Client: The target is an ArsR/SmtB family transcription factor from Actinomycetes.

Target sequence: MLGRARAGLLEALRSPATTTELARALGVTPSAVSQHLRVLREAGLAERERSGRHVVHGITALGTSLLA

Starting minibinder: SDLSEEDKRELEEIKRQLRELFPQKAEVFSAYIPRDPELVREIRLDLIQDTLDLYGFASGAKSREEKEEAKRKLEELKRKYEESKRRIKANAQ

Structure prediction before any mutation:
């Protein structure tokens, strides 16, 4: 891992994705992704939405502004 | 957890201050056209990562010692943020 797991995950969230998709894209476990996502959500930088059987994660407006 | 109620309030205040840094960072990050965009991008990502790491640390703190460490880390992060602002401004067009 490159040492910027949470910041890298924030960048990946510009494209809405499931935990499994994010884990695959970042080359890490789904458990590690879930832990990072909790921090991002609590900090107001990520959000989640249940879409049928799946939870989809995305970036918030505040999160987007940090990457501009 | 061996946190007092006051310790818990201090940890929540630390998290509040960290959340407030994100809008401030966004303003600084957008204020300048960088001469070296890749360098400025690395500075921004380091700050975002450090801020989120401290948020996670504070959220998981279970002892007074961890709370005191979170306080020390917050002051270090504030100093790093001020230095990073200077570096971004110095890299401005």
């Amino acid at each position: 891992m490159l040492g910027r797991a949470r910041a890298g995950l924030l960048e990946a969230l510009r494209s809405p994705a499931t935990t499994t998709e994010l884990a695959r894209a970042l080359g890490v476990t789904p458990s590690a992704v879930s832990q990072h996502l909790r921090v991002l959500r609590e900090a107001g930088l990520a959000e989640r939405e249940r879409s049928g059987r799946h939870v989809v994660h995305g970036i918030t407006a505040l999160g987007t502004s940090l990457l501009a | 957890s061996d946190l007092s109620e006051e310790d818990k309030r201090e940890l929540e205040e630390i998290k509040r201050q960290l959340r407030e840094l994100f809008p401030q960072k966004a303003e600084v990050f957008s204020a300048y056209i960088p001469r070296d965009p890749e360098l400025v991008r690395e500075i921004r990502l380091d700050l975002i990562q450090d801020t989120l790491d401290l948020y996670g640390f504070a959220s998981g703190a279970k002892s007074r010692e961890e709370k005191e460490e979170a306080k020390r880390k917050l002051e270090e992060l504030k100093r790093k943020y001020e230095e990073s602002k200077r570096r971004i401004k110095a890299n401005a067009q």

Consultant: Every structure and outcome here is a computational prediction, unconfirmed by experiment.

Client: In the binder's first helix, Arg19 rests on target Ala43, and Phe22 on target Ala43, Leu45, Leu62 and Leu66. Is binding preserved, improved or reduced following Arg19Phe with Phe22Leu?

Consultant: Greatly reduced, by prediction. Phe19 still meets Ala43, but Leu22 keeps only Leu66, and binder Glu42 loses its backbone hydrogen bond to target Arg4. The pair seems to unsettle the fit on this nonpolar patch.

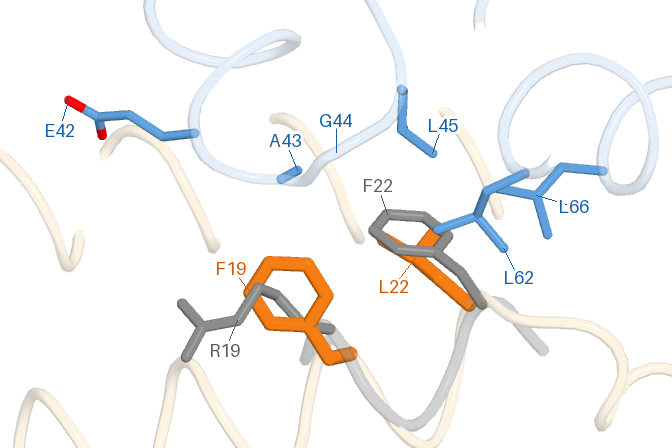
Arg19Phe and Phe22Leu near target Ala43, Leu45, Leu62 and Leu66, with old side chains gray, new ones orange and target residues blue. Each close-up shows one of several predicted models, with close polar atoms joined by dashes; only those that persist from model to model count as bonds in the text.

Client: Will Phe22Leu alone, on that same patch, let the binder engage the target more strongly?

Consultant: Yes, more strongly in the prediction, and this becomes the parent sequence. Leu22 lies against target Leu45, Leu62 and Leu66, although binder Ser59 loses a hydrogen bond to target Glu42. A smaller, flexible side chain may nest better among leucines. The comparison also points to Arg19Phe as the previous mutant's problem.

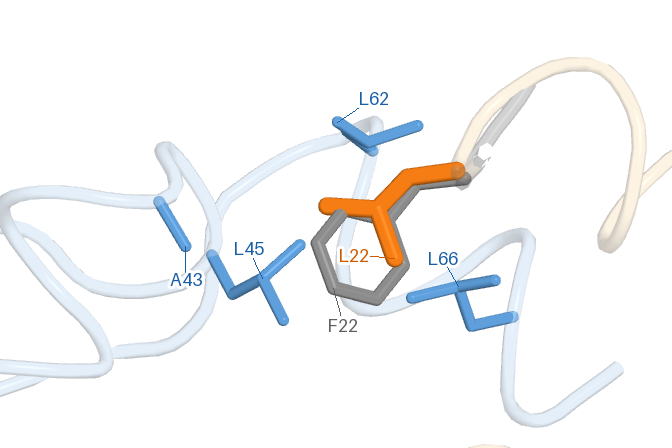
Phe22Leu beside target Ala43, Leu45, Leu62 and Leu66.

Client: Gln49, in the binder's second helix, leans on target Arg4 and hydrogen-bonds to the backbone of Ala5, Arg6 and Ala7. Tighter or looser binding after Gln49Ile?

Consultant: Much looser, as modelled. Ile49 touches target Gly3 and Arg4, but its side chain cannot hydrogen-bond. New bonds from binder Leu52 and Asp53 accompany lost salt bridges to target Arg4 and Glu11. The exposed backbone where this target helix begins probably needs a polar partner.

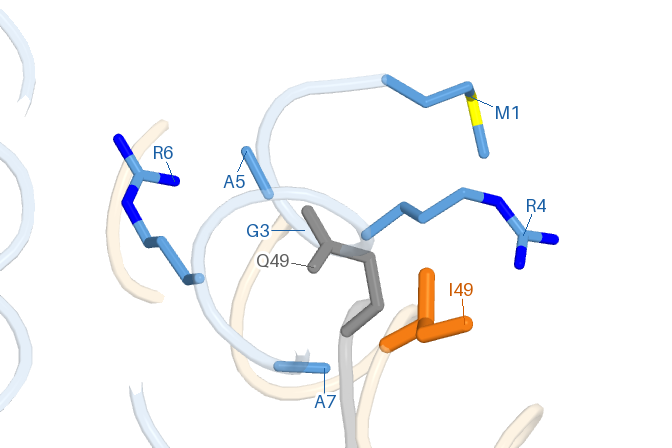
Gln49Ile with target Gly3 through Ala7.

Client: Binder Leu45 lies against target Arg4 and Glu11. Should Leu45Arg be avoided?

Consultant: Yes, predicted binding drops sharply. Arg45 forms a salt bridge with Glu11, but binder Arg41 loses its own, and the packing on Arg4 goes. The mutant seems merely to swap Glu11's partner while putting positive charge near a target arginine.

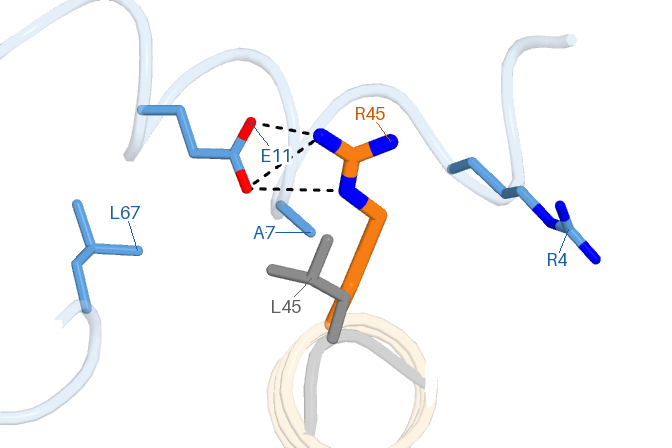
Leu45Arg near target Arg4 and Glu11.

Client: Binder Gln49 holds the target backbone, and Asp53 has a salt bridge with target Arg6. What do Gln49Glu and Asp53Asn together do to binding?

Consultant: They improve it in the model, and both join the parent sequence. Glu49 keeps the backbone bonds and lies against Arg4 and Arg6, while Asn53 hydrogen-bonds to Arg6. Negative charge plausibly suits a helix start flanked by arginines, though neither mutation is tested alone.

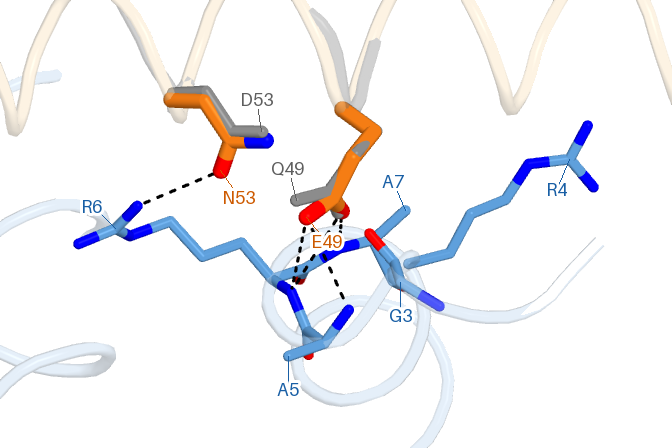
Gln49Glu and Asp53Asn with target Arg4 through Ala7.

Client: Binder Glu42 has a salt bridge and a backbone hydrogen bond with target Arg4, and Ile48 touches target Ala7 and Leu66. Will Glu42Asn with Ile48Val give a stronger grip?

Consultant: No, a weaker one is predicted. Asn42 still hydrogen-bonds to Arg4 but lacks the charge, and the shorter Val48 keeps Leu66 without reaching Ala7. Binder Ala26 and Phe29 also leave Leu66. Either mutation could be responsible.

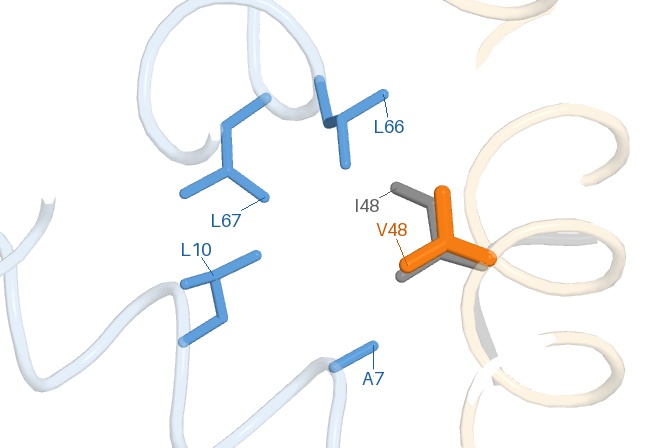
Ile48Val near target Ala7, Leu10, Leu66 and Leu67.

Client: Binder Arg9 and Gln24, in the first helix, and Ala92, near the chain's end, have no steady target contact. Tighter or looser after Arg9Glu, Gln24Lys and Ala92Glu?

Consultant: Far looser, the model says. Lys24 only grazes target Leu62 and Leu66, and the glutamates find no lasting partner. Binder Pro23 and Ala26 lose their packing, suggesting that the first helix shifts, but the contacts don't reveal why.

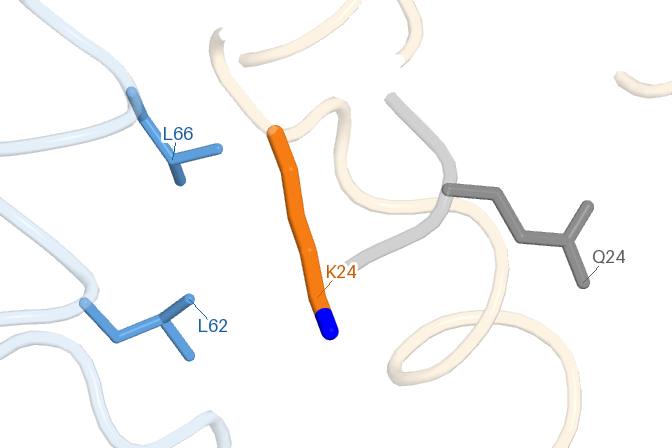
Gln24Lys near target Leu62 and Leu66, with the old binder laid onto the new pose.

Client: Binder Arg41 pairs with target Glu11, Asp46 brushes target Arg4, and Glu49 holds the target backbone. Should the combination of Arg41Tyr, Asp46Tyr and Glu49Gln be avoided?

Consultant: Yes, expected binding falls steeply, and the model cannot place the binder reliably. Removing these charges together may cost too much attraction to the target's charged surface, but that is a guess.

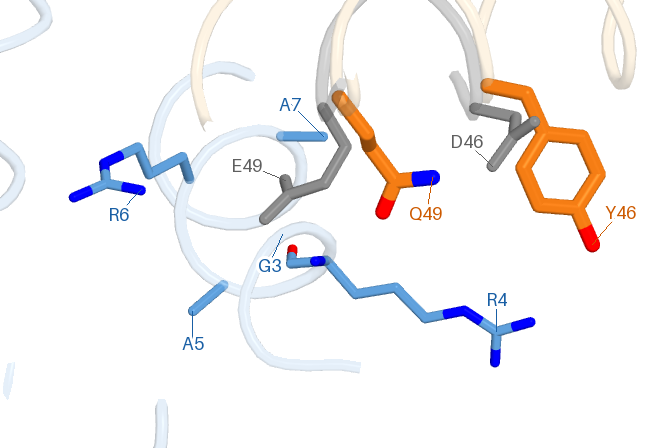
Glu49Gln and Asp46Tyr near target Gly3 through Ala7.

Client: Tyr32 sits in a binder loop with no lasting target contact. Is binding preserved, improved or reduced following Tyr32Asp?

Consultant: Heavily reduced, in the prediction. Asp32 makes no steady contact either, yet binder Pro23 and Ala26 come away from target Leu62, Ser65 and Leu66. Perhaps the tyrosine supports the binder's own fold; the interface offers no direct explanation.

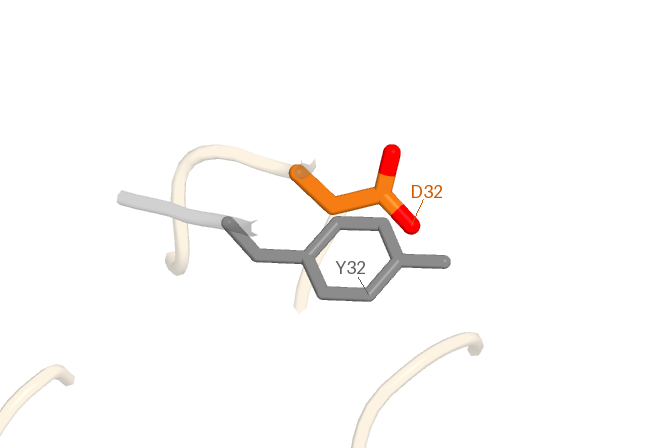
Tyr32Asp, with no target residue close enough to be drawn.

Client: Binder Pro23 touches target Leu62, and Lys25 grazes target Leu66. Binder Tyr55 covers target Val39, Glu42 and Ala43, hydrogen-bonding to Glu42's backbone. Will Pro23Asn, Lys25Met and Tyr55Leu let the binder engage more strongly?

Consultant: Yes, much more strongly by prediction, and the parent sequence takes them all. The new residues meet the same partners, though Leu55 lacks the hydrogen bond, and binder Ala26 and Ile48 shed some packing. Replacing proline might relax the first helix, or a smaller residue at 55 might sit more comfortably. The contacts don't explain the gain or assign the credit.

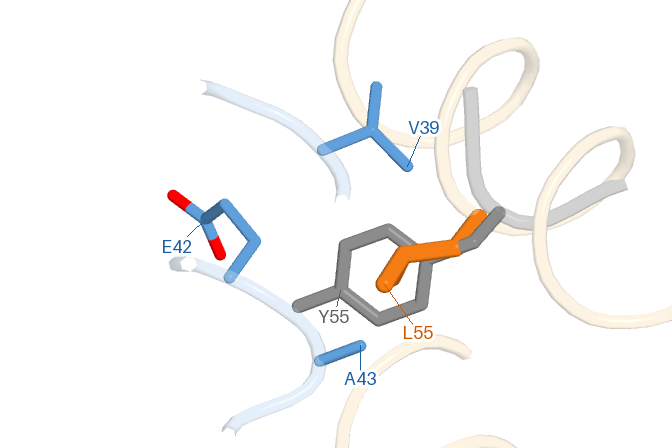
Tyr55Leu against target Val39, Glu42 and Ala43.

Client: Binder Gly56, in the second helix, only skims target Arg6 and Val39. Tighter or looser after Gly56Trp?

Consultant: Predicted to be much looser. Trp56 reaches target Arg6, Gln35, His36 and Val39, but binder Leu22 loses target Ala43, and Leu55 loses target Glu42. The large ring probably props the surfaces apart.

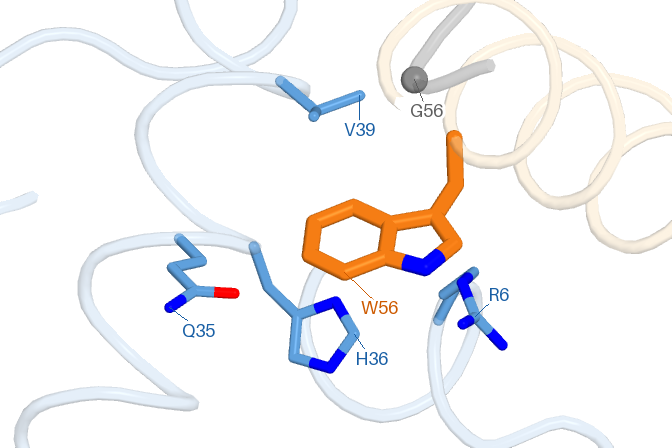
Gly56Trp among target Arg6, Gln35, His36 and Val39.

Client: Binder Asp46 brushes target Arg4, Glu49 bonds to the backbone of target Arg6 and Ala7, and Asn53 bonds to Arg6. Should we avoid Asp46Thr with Glu49Phe and Asn53Met?

Consultant: Yes, modelled binding drops a long way. Thr46 has no steady partner, Phe49 rests on target Gly3 and Ala7, and Met53 makes only glancing contact. Binder Leu45 also leaves Arg4. Nonpolar packing seems a poor substitute for hydrogen bonds here.

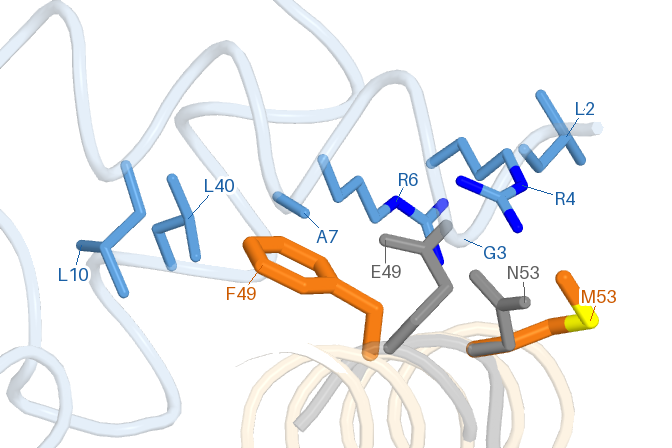
Glu49Phe and Asn53Met near target Gly3, Arg4, Arg6 and Ala7.

Client: Binder Ala26, in the first helix, lightly touches target Leu62, Ser65 and Leu66. How does binding respond to Ala26Phe?

Consultant: It is greatly reduced in the model. Phe26 settles on Ser65 instead of the leucines. Binder Met25 and Arg44 gain contact with Leu66, but Phe29 loses it. There may be too little room for a ring without rearranging the neighbors.

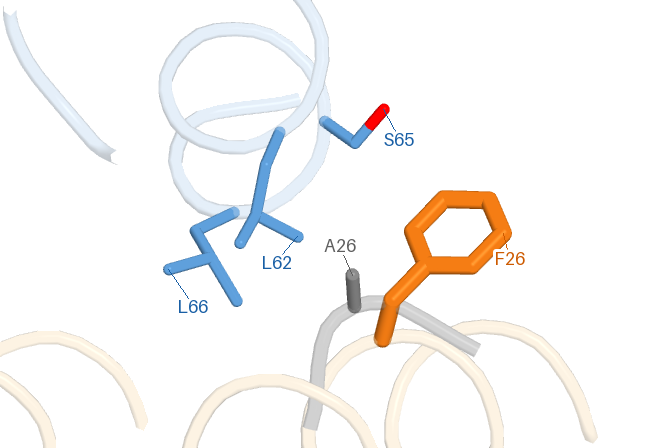
Ala26Phe beside target Leu62, Ser65 and Leu66.

Client: Binder Leu55 lies over target Val39, Glu42 and Ala43. Will Leu55His make it engage more strongly?

Consultant: No, about as strongly, by prediction, so the parent sequence keeps leucine. His55 retains Glu42 and Ala43 but not Val39, and binder Leu22 slips off Ala43. This partly polar site apparently accepts more than one kind of side chain.

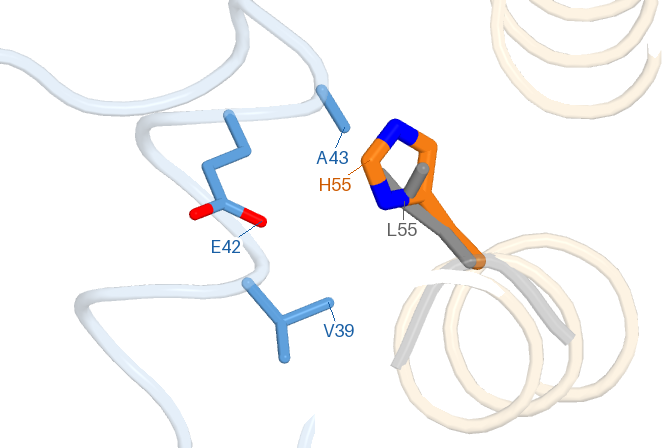
Leu55His beside target Val39, Glu42 and Ala43.

Client: Binder Asp46 is just within reach of target Arg4, and Glu49 lies against target Arg4 and Arg6 while bonding to the backbone. Tighter or looser after Asp46Glu with Glu49Tyr?

Consultant: Far looser, as computed. Glu46 finds no steady partner. Tyr49 touches target Gly3 and Ala7, keeping a backbone bond only to Ala7. Binder Glu42 loses its salt bridge to Arg4, and binder Leu45 and Leu52 lose packing. The ring may be too bulky for this spot, though its effect isn't isolated.

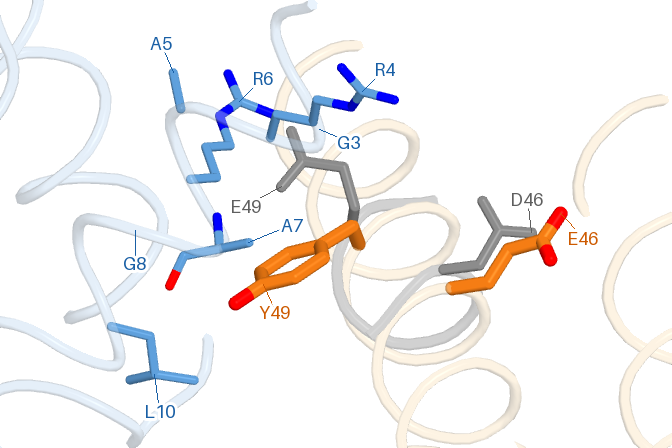
Glu49Tyr and Asp46Glu near target Gly3, Arg4, Arg6 and Ala7.

Client: Binder Ile48 rests on target Leu66, and Leu55 on target Val39, Glu42 and Ala43. Should Ile48Phe with Leu55Arg be avoided?

Consultant: Yes, predicted binding drops sharply, and no trustworthy arrangement of the complex emerges. Phenylalanine could crowd the middle of the interface, or arginine could fit badly over Val39 and Ala43, but neither idea can be checked here.

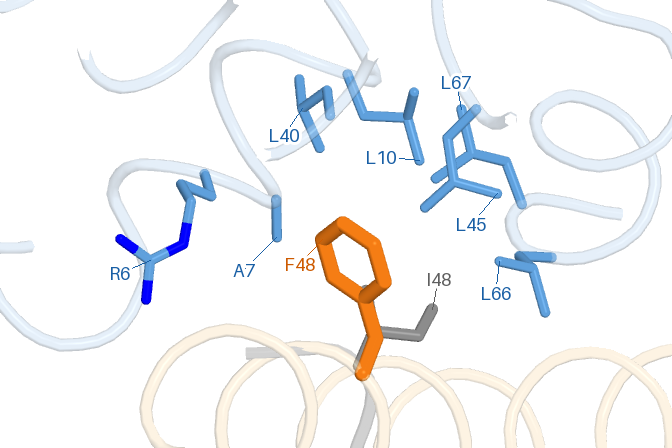
Ile48Phe near target Ala7, Leu10, Leu66 and Leu67.

Client: Binder Arg44 grazes target Ala68, Ile48 meets target Leu66, and Leu52 nestles among target Arg6, Val39, Leu40 and Leu45. Is binding preserved, improved or reduced following Arg44Glu, Ile48Leu and Leu52Gln?

Consultant: The prediction is a large reduction, again with the binder's placement uncertain. Burying polar glutamine in a largely nonpolar pocket is a plausible cause, though the other mutations may contribute.

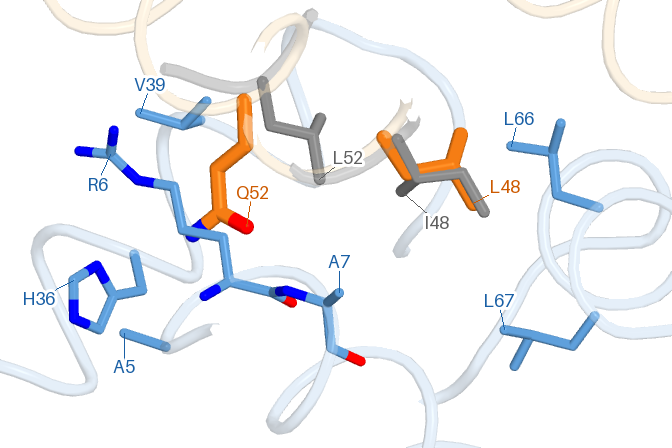
Leu52Gln and Ile48Leu near target Arg6, Val39 and Leu66, with the mutant laid onto the earlier design's pose.

Client: Will Leu52Phe alone, in that same target pocket, give stronger engagement?

Consultant: No, much weaker in the model. Phe52 reaches target Leu10 and gains a backbone hydrogen bond to Arg6, but gives up Val39. Binder Leu22 and Leu55 also lose packing on the target helix carrying Glu42 and Ala43. Size seems to matter here as well as hydrophobicity.

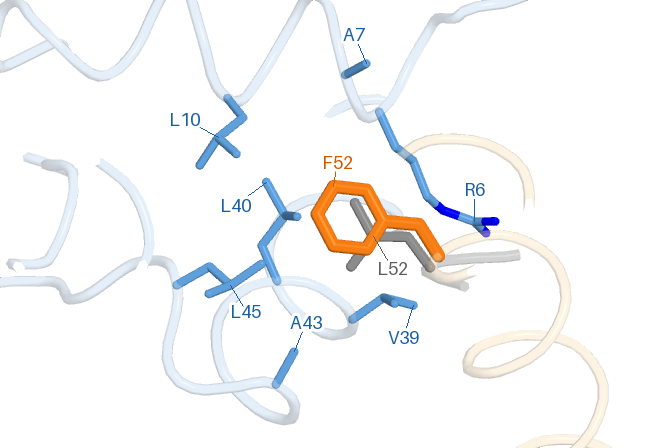
Leu52Phe among target Arg6, Leu10, Val39, Leu40 and Leu45.

Client: Binder Arg41 bridges to target Glu11, Glu49 bonds to the backbone of target Arg6 and Ala7, and Leu55 covers target Val39, Glu42 and Ala43. Tighter or looser after Arg41Ala, Glu49Asp and Leu55Gln?

Consultant: Looser, by prediction. Ala41 gives up the salt bridge, Asp49 keeps a backbone bond only to Ala7, and Gln55 touches Val39 and Ala43 but not Glu42. Aspartate may have the charge without the reach, though any of these losses could matter.

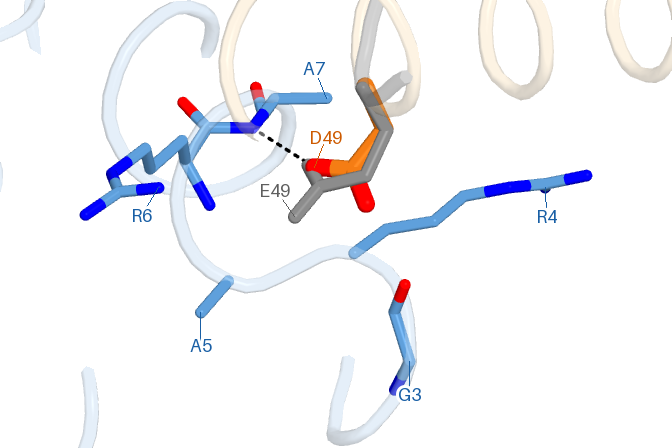
Glu49Asp with target Gly3 through Ala7.

Client: Which design comes out best overall?

Consultant: The parent sequence carrying Phe22Leu, Pro23Asn, Lys25Met, Gln49Glu, Asp53Asn and Tyr55Leu. It is predicted to bind far better than the starting design, with a confidently modelled interface.

Final sequence: SDLSEEDKRELEEIKRQLRELLNQMAEVFSAYIPRDPELVREIRLDLIEDTLNLLGFASGAKSREEKEEAKRKLEELKRKYEESKRRIKANAQ

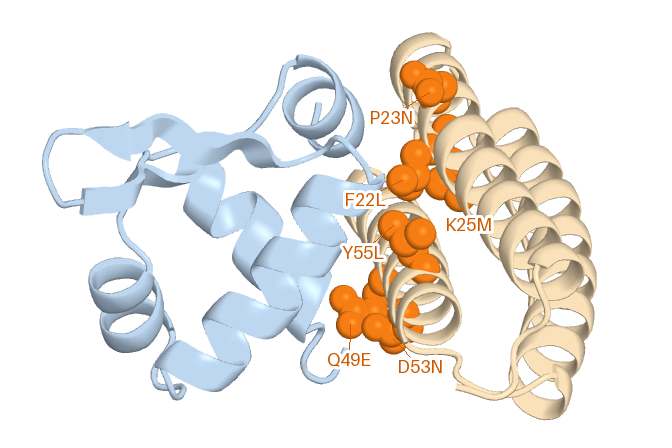
The whole final complex, with the target pale blue, the binder pale orange and side chains that differ from the start as orange spheres.

Client: So what does this target want from a binder?

Consultant: The predictions favor polar partners around the target's Arg4 to Ala7 stretch. Binder Glu49 holds that backbone, Glu42 pairs with Arg4, Asn53 bonds to Arg6, and Arg41 pairs with Glu11 nearby. Binder Leu45 adds nonpolar packing against Arg4.

On the target's hydrophobic surface, they favor moderately sized side chains: binder Leu52 in the pocket by Val39 and Leu40, Ile48 on Leu66, and leucine over phenylalanine at 22. Binder Arg19, Asn23 and Phe29 complete the contact, with Arg19 also pairing with target Glu42. Position 55 takes leucine or histidine about equally well.

They disfavor large rings at binder positions 19, 26, 52 and 56, arginine at 45, and nonpolar or bulky residues at 49. Even residues away from the contact surface, such as Tyr32, call for care, and new contacts often fare badly when they disturb existing ones.